Fitting a nanobody to the NEAT domain of IsdH

How does a binder grip a surface that mixes greasy side chains, exposed backbone and scattered charges? That is the problem posed by this site on the NEAT domain of iron-regulated surface determinant protein H (IsdH) from Staphylococcus aureus.

Target sequence: TADNWRPIDFQMKNDKGERQFYHYASTVEPATVIFTKTGPIIELGLKTASTWKKFEVYEGDKKLPVELVSYDSDKDYAYIRFPVSNGTREVKIVSSIEYGENIHEDYDYTLMVFAQPITNNPDDYVD

Starting nanobody: QVQLVESGGGLVQPGGSLRLSCAASGFDLDYSALYWVRQPPGKGLEWVSGILFNGMLKIYADSVEGRFTIIRDNDKKMVYLQMTSLKTEDTAVYYCAKGRLSRRSRKYDYEGQGTQVTVSS

Modelled complex:
Amino acid sequence: TADNWRPIDFQMKNDKGERQFYHYASTVEPATVIFTKTGPIIELGLKTASTWKKFEVYEGDKKLPVELVSYDSDKDYAYIRFPVSNGTREVKIVSSIEYGENIHEDYDYTLMVFAQPITNNPDDYVD
Amino acid sequence: QVQLVESGGGLVQPGGSLRLSCAASGFDLDYSALYWVRQPPGKGLEWVSGILFNGMLKIYADSVEGRFTIIRDNDKKMVYLQMTSLKTEDTAVYYCAKGRLSRRSRKYDYEGQGTQVTVSS
Repeated sequence: TADNWRPIDFQMKNDKGERQFYHYASTVEPATVIFTKTGPIIELGLKTASTWKKFEVYEGDKKLPVELVSYDSDKDYAYIRFPVSNGTREVKIVSSIEYGENIHEDYDYTLMVFAQPITNNPDDYVD
Repeated sequence: QVQLVESGGGLVQPGGSLRLSCAASGFDLDYSALYWVRQPPGKGLEWVSGILFNGMLKIYADSVEGRFTIIRDNDKKMVYLQMTSLKTEDTAVYYCAKGRLSRRSRKYDYEGQGTQVTVSS
């Protein structure tokens, strides 16, 4: 099946609307939107993948199904995917990292705000 | 050569438990993510769970979250899937996989025959 894959820019924001900084971990920019017949899917790279313990994604109150798709051991990047609703502008992330026994960071609220609404375009995908 | 050999399947009643095992060889587990996928009767492959090389990041399909636990033991070259509260919809052949052949592939890198789990009254 041919999938239509496009980059999508985003910003990570905390619960105060400020840019969220990850001290020991970050995400690959841009993300990728995969347009499918059942809706758009976001693929996101997690940098320093070895430090992540939790990465949950919500659309409103609904927890989105997340899949671990691949791991690039040369870069220590883990790629995940989650479906989003057509027209979504943002998702909430609940995540945590741990670097050995000494550094633990919990991010109970991070808003991933897309540069434009994620709209599934029928002309951008085939089966 | 990469080898992934699944075992531990069987016939159980709804609500039962099983522990699946995967013996892995031919690649460096310290640099690999590992996955369980399953194929229900008459359907395509379905992603179940994944675990990063160091065991820290573990992710589950919504349908199994809270009921299944993925475990890895790199020293013994084993991956496990501890299943509890089994439902008839969990009936499938379960495969251990090394991931997708590439990010853009829909095919998983698995070599074993799988292990049949049948949940039936």

Numbering runs sequentially along each chain, without an antibody scheme. All structures here are computed, and each outcome comes from comparing predicted interfaces, with nothing measured.

Initially, binder Tyr35 and Trp47 lie along the target strand around Leu68, binder Leu52 and Phe53 meet target Tyr71, and binder Glu65 and Arg103 form salt bridges with target Lys63 and Glu43. Below, residues belong to the binder unless marked as the target's.

1. Are Met56 to Pro, Arg104 to Gly and Ser105 to Ala together affinity-enhancing or affinity-reducing? Prediction: strongly reducing. Met56 originally rests against target Thr51, Lys53 and Glu98, and Arg104 against target Trp5, while Ser105 has no steady partner. The mutant cannot be placed reliably, so its contacts offer no explanation.

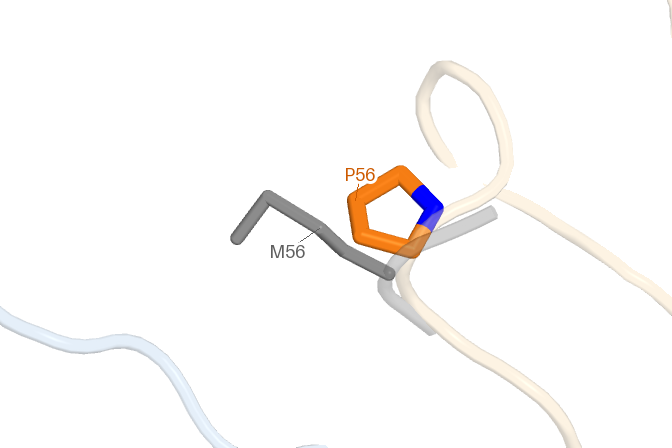
Met56 to Pro, with the old binder overlaid on the new pose, shows the old side chain in gray and the new in orange, while target residues, blue in other close-ups, are too distant to draw. Only one of the repeated predictions is pictured each time, with dashes for its possible hydrogen bonds; the description keeps to bonds found in a majority of the models.

2. Is there any binding benefit from Gly50 to Val, Met56 to Leu and Arg104 to Glu? Prediction: none, they are a major liability. Gly50 only grazes target Leu68, while the other two substitutions replace side chains that lean on the target. No dependable binding pose emerges, and the blame cannot be divided.

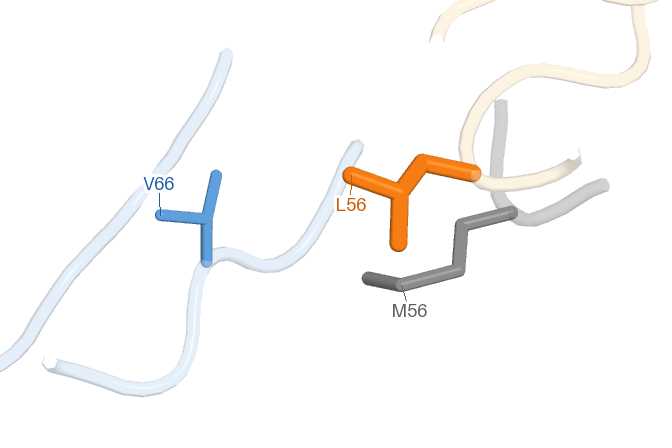
Met56 to Leu is shown near target Val66, with the old binder overlaid on the new pose.

3. Is binding impaired by Leu52 to Ile, Met56 to Lys, Arg100 to Gly and Asp109 to Gly? Prediction: yes, severely. Beforehand, Leu52 sits against target Ala49 and Tyr71, Arg100 brushes target Val69, and Asp109 makes no lasting contact. This mutant's placement is also uncertain, and the starting nanobody remains the best design so far.

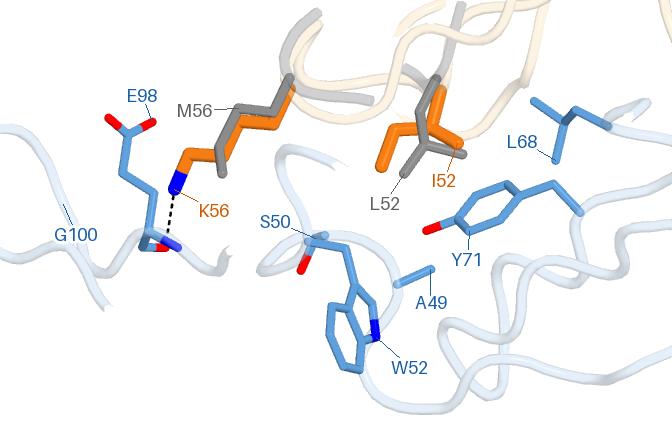
Met56 to Lys and Leu52 to Ile are shown with target Ala49, Trp52, Tyr71 and Glu98.

4. Is there any binding penalty from Ala33 to Leu, Asn54 to Pro, Arg100 to Gly and Arg104 to Gly? Prediction: none, they bring a large bonus. Where Ala33 hardly reaches the target, Leu33 covers its strand from Leu68 to Tyr71. Gly100 makes a backbone-to-backbone hydrogen bond with target Tyr71, and position 104 trades packing against target Trp5 for a backbone hydrogen bond to target Glu43. Pro54 rests on target Ser50 in place of a hydrogen bond, while Tyr31 and Phe53 lose their packing. Better strand coverage and closer backbone approach plausibly explain the gain, though no substitution is isolated. All four are carried forward.

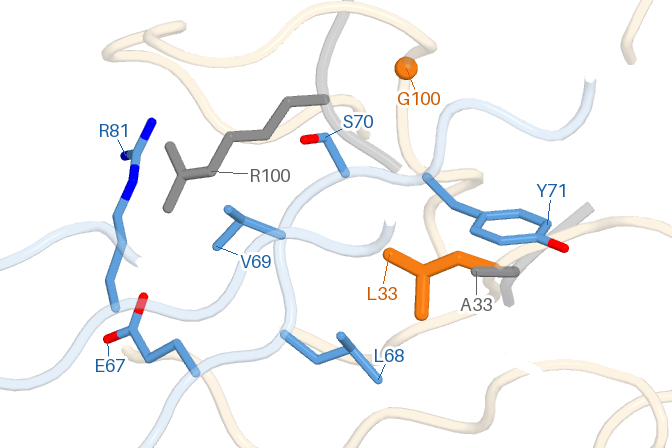
Ala33 to Leu and Arg100 to Gly are shown with target Glu67 through Tyr71 and Arg81.

5. Should Ser105 to Trp enhance or reduce affinity? Prediction: neither. Ser105 hydrogen-bonds through its backbone to target Arg81, whereas tryptophan spreads across target Trp5, Ile34, Thr36, Ile41, Arg81 and Val126. The contacts do not explain why so much packing earns nothing, and serine stays.

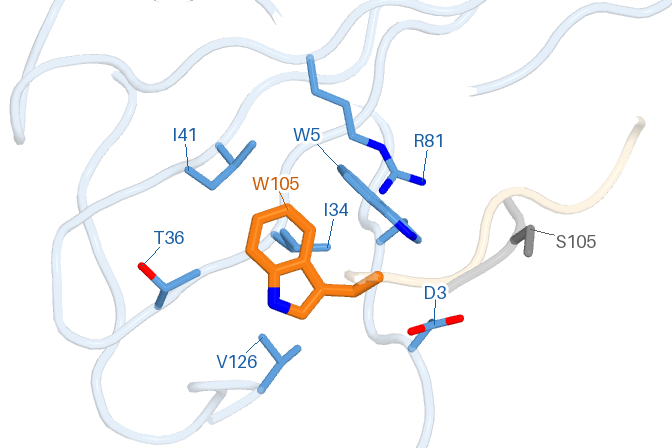
Ser105 to Trp is shown among target Trp5, Ile34, Arg81 and Val126, with the old binder overlaid on the new pose.

6. Does binding benefit from Leu101 to Lys? Prediction: no, it is a slight liability. Lysine keeps leucine's contact with target Asp72 and adds salt bridges to target Asp72 and Asp74. The cost of stripping water from these charges may offset their attraction. The substitution is set aside.

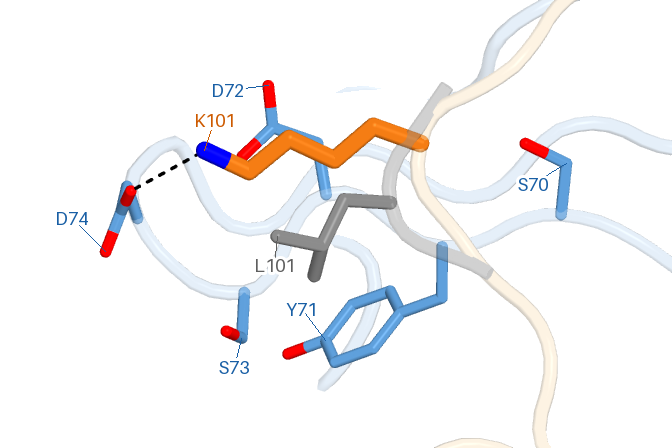
Leu101 to Lys is shown beside target Ser70 through Asp74.

7. Do Met56 to Asn, Leu101 to Lys and Ser102 to Glu impair binding? Prediction: no, it is preserved. Met56 by now only skims target Lys53, and asparagine finds no steady partner. Lys101 pairs with target Asp74, and position 102 turns a faint contact with target Ser70 into a backbone hydrogen bond, but Leu57 loses target Leu68. Gains and losses may cancel, and nothing is kept.

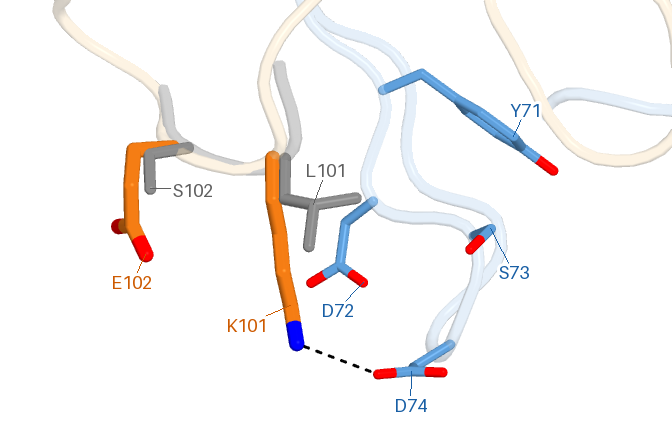
Leu101 to Lys and Ser102 to Glu are shown with target Tyr71 through Asp74.

8. Does Tyr35 to Phe carry a binding penalty? Prediction: yes, a large one. In this background, either ring makes only glancing contact with target Leu68 and Val69. Yet removing the hydroxyl costs Gly100 its hydrogen bond to target Tyr71, even as new bonds form elsewhere. Tyr35 may therefore help position that binder loop, and it is retained.

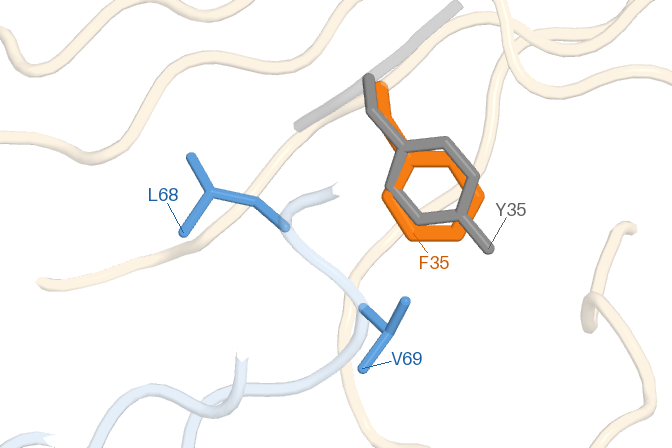
Tyr35 to Phe is shown with target Leu68 and Val69.

9. Is Met56 to Pro alone affinity-enhancing or affinity-reducing? Prediction: enhancing. Methionine's light touch on target Lys53 gives way to proline nestling against target Trp52, Lys53 and Glu98. The rigid ring may settle its loop against this patch. The same substitution was part of mutant 1, which suggests that its surroundings matter. Pro56 joins the best design so far.

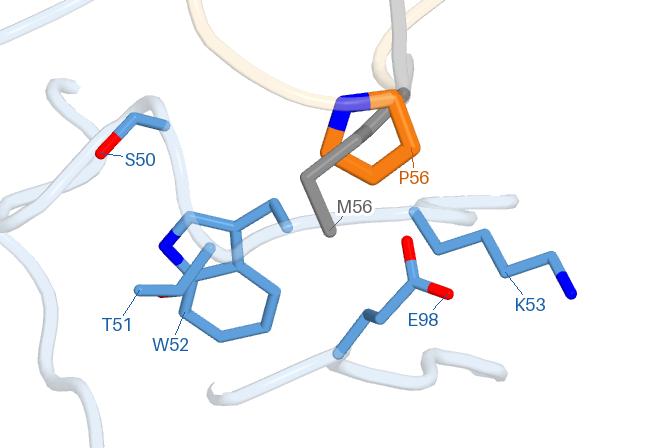
Met56 to Pro is shown with target Ser50 through Lys53 and Glu98.

10. Is there any binding benefit from Ser102 to Glu? Prediction: no benefit, no harm. Serine scarcely meets target Ser70 and Arg81, while glutamate's backbone hydrogen-bonds to that Ser70. Arg103 loses a hydrogen bond to target Thr32, perhaps evening the exchange. The substitution is not adopted here.

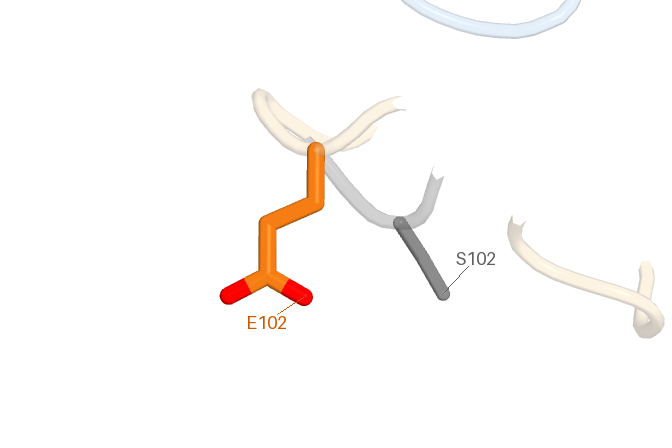
Ser102 to Glu is shown with no target residue near enough to draw.

11. Is binding impaired by Asp30 to Ser, Tyr31 to Lys and Pro56 to Lys? Prediction: no, it holds about level. Position 30 stays off the target, and position 31 still only grazes target Tyr71 and Ser73. Lys56 loses target Trp52 but keeps target Lys53 and Glu98, so proline may not be the only workable choice. The best design so far is unchanged.

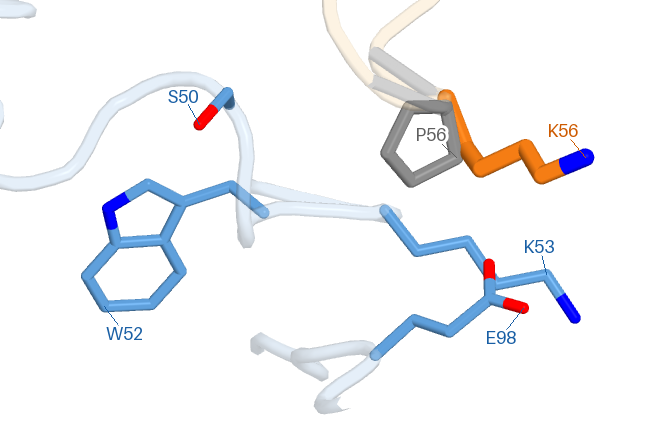
Pro56 to Lys is shown with target Ser50, Trp52, Lys53 and Glu98.

12. Is there a binding penalty from Tyr31 to Gln, Ile59 to Val, Gly104 to Asp and Arg106 to Asn? Prediction: yes, a clear one. Gln31 remains peripheral, and Val59 keeps target Val66 while adding target Leu68. Asp104 gives up the backbone bond to target Glu43 and puts negative charge near target Asp3, while Asn106 loses arginine's contact with target Ile34. Repulsion and lost packing are plausible causes, though neither is isolated. All four are dropped.

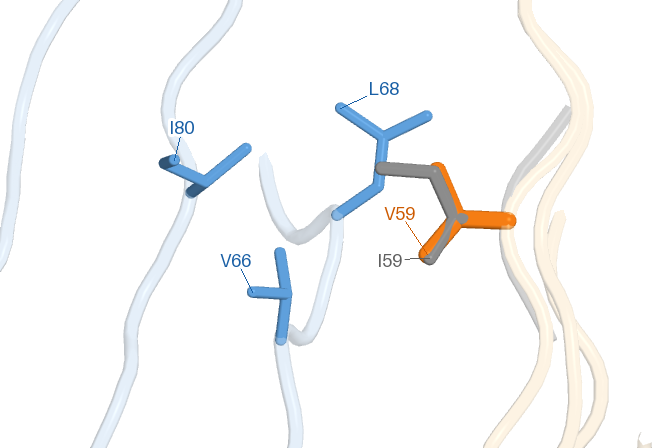
Ile59 to Val is shown with target Val66, Leu68 and Ile80.

13. Should Leu52 to Trp, Pro54 to His and Pro56 to Trp raise or lower affinity? Prediction: lower it sharply. The outgoing residues fit against the target at Ala49 and Tyr71, at Ser50, and around Trp52, respectively. Three larger aromatics may crowd this region, but there is no trustworthy pose to confirm it. None is kept.

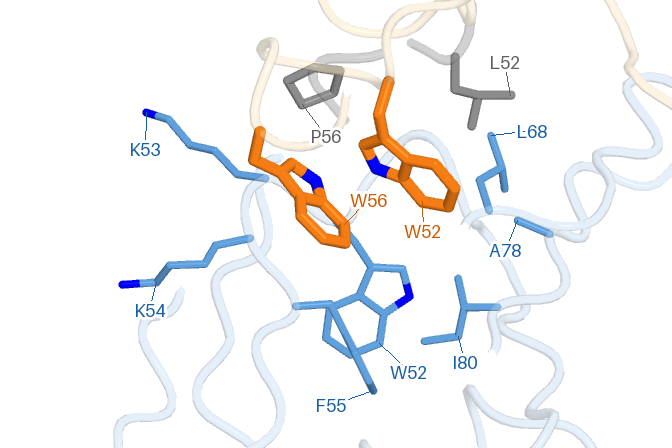
Leu52 to Trp and Pro56 to Trp are shown with target Trp52 through Phe55 and Leu68.

14. Does binding benefit from Tyr31 to Lys, Leu101 to Lys and Ser102 to Glu? Prediction: yes, slightly. Lys31 is as marginal at the interface as tyrosine, Lys101 adds salt bridges to target Asp72 and Asp74, and Glu102 gains a backbone hydrogen bond to target Ser70. Neither of the last two helped alone, so the small gain seems to depend on the combination or its background. All three are kept.

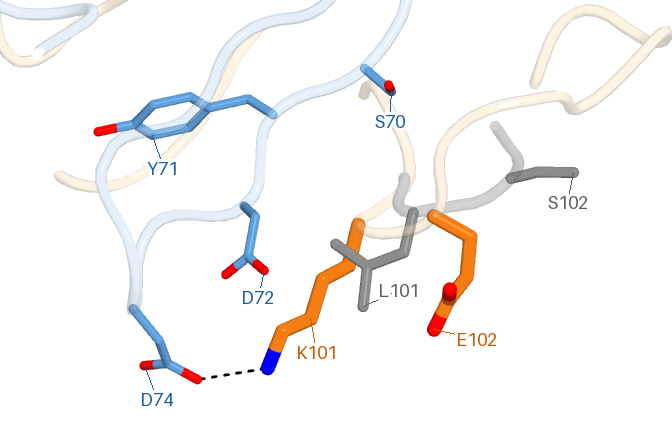
Leu101 to Lys and Ser102 to Glu are shown with target Ser70, Tyr71, Asp72 and Asp74.

Mutant 14 is the best overall, with a confidently modelled interface and far better predicted binding than the start. It carries Lys31, Leu33, Pro54, Pro56, Gly100, Lys101, Glu102 and Gly104.

Final nanobody: QVQLVESGGGLVQPGGSLRLSCAASGFDLDKSLLYWVRQPPGKGLEWVSGILFPGPLKIYADSVEGRFTIIRDNDKKMVYLQMTSLKTEDTAVYYCAKGGKERGSRKYDYEGQGTQVTVSS

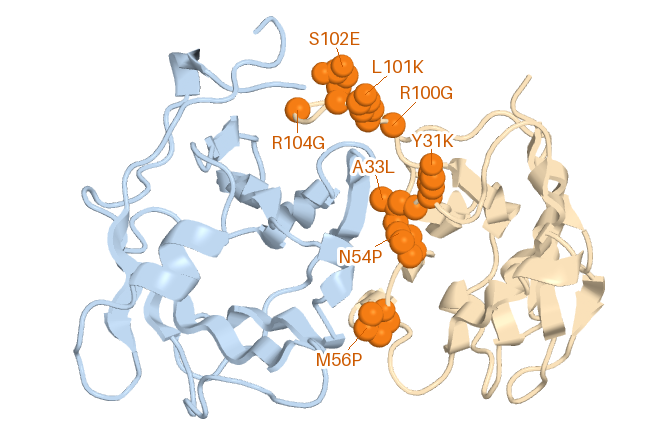
The whole final complex shows the target in pale blue and the binder in pale orange, with side chains that differ from the start as orange spheres.

For this target, the predictions favor hydrophobic coverage of its Val66 to Tyr71 stretch, supplied by binder Leu33, Trp47, Leu52, Pro54, Leu57 and Ile59. They favor tyrosine at binder position 35 and a compact proline at 56, against target Trp52. The best designs also have glycines at 100 and 104, whose backbones hydrogen-bond to the target, and complementary charges at Glu65, Lys101 and Arg103.

Extra contact alone, whether from tryptophan at 105 or salt bridges at 101, brings no predicted gain. The clearest thing to avoid is removing the Tyr35 hydroxyl. On the weaker evidence of combined substitutions, the predictions also disfavor an acidic residue at 104 and bulky aromatics across 52, 54 and 56.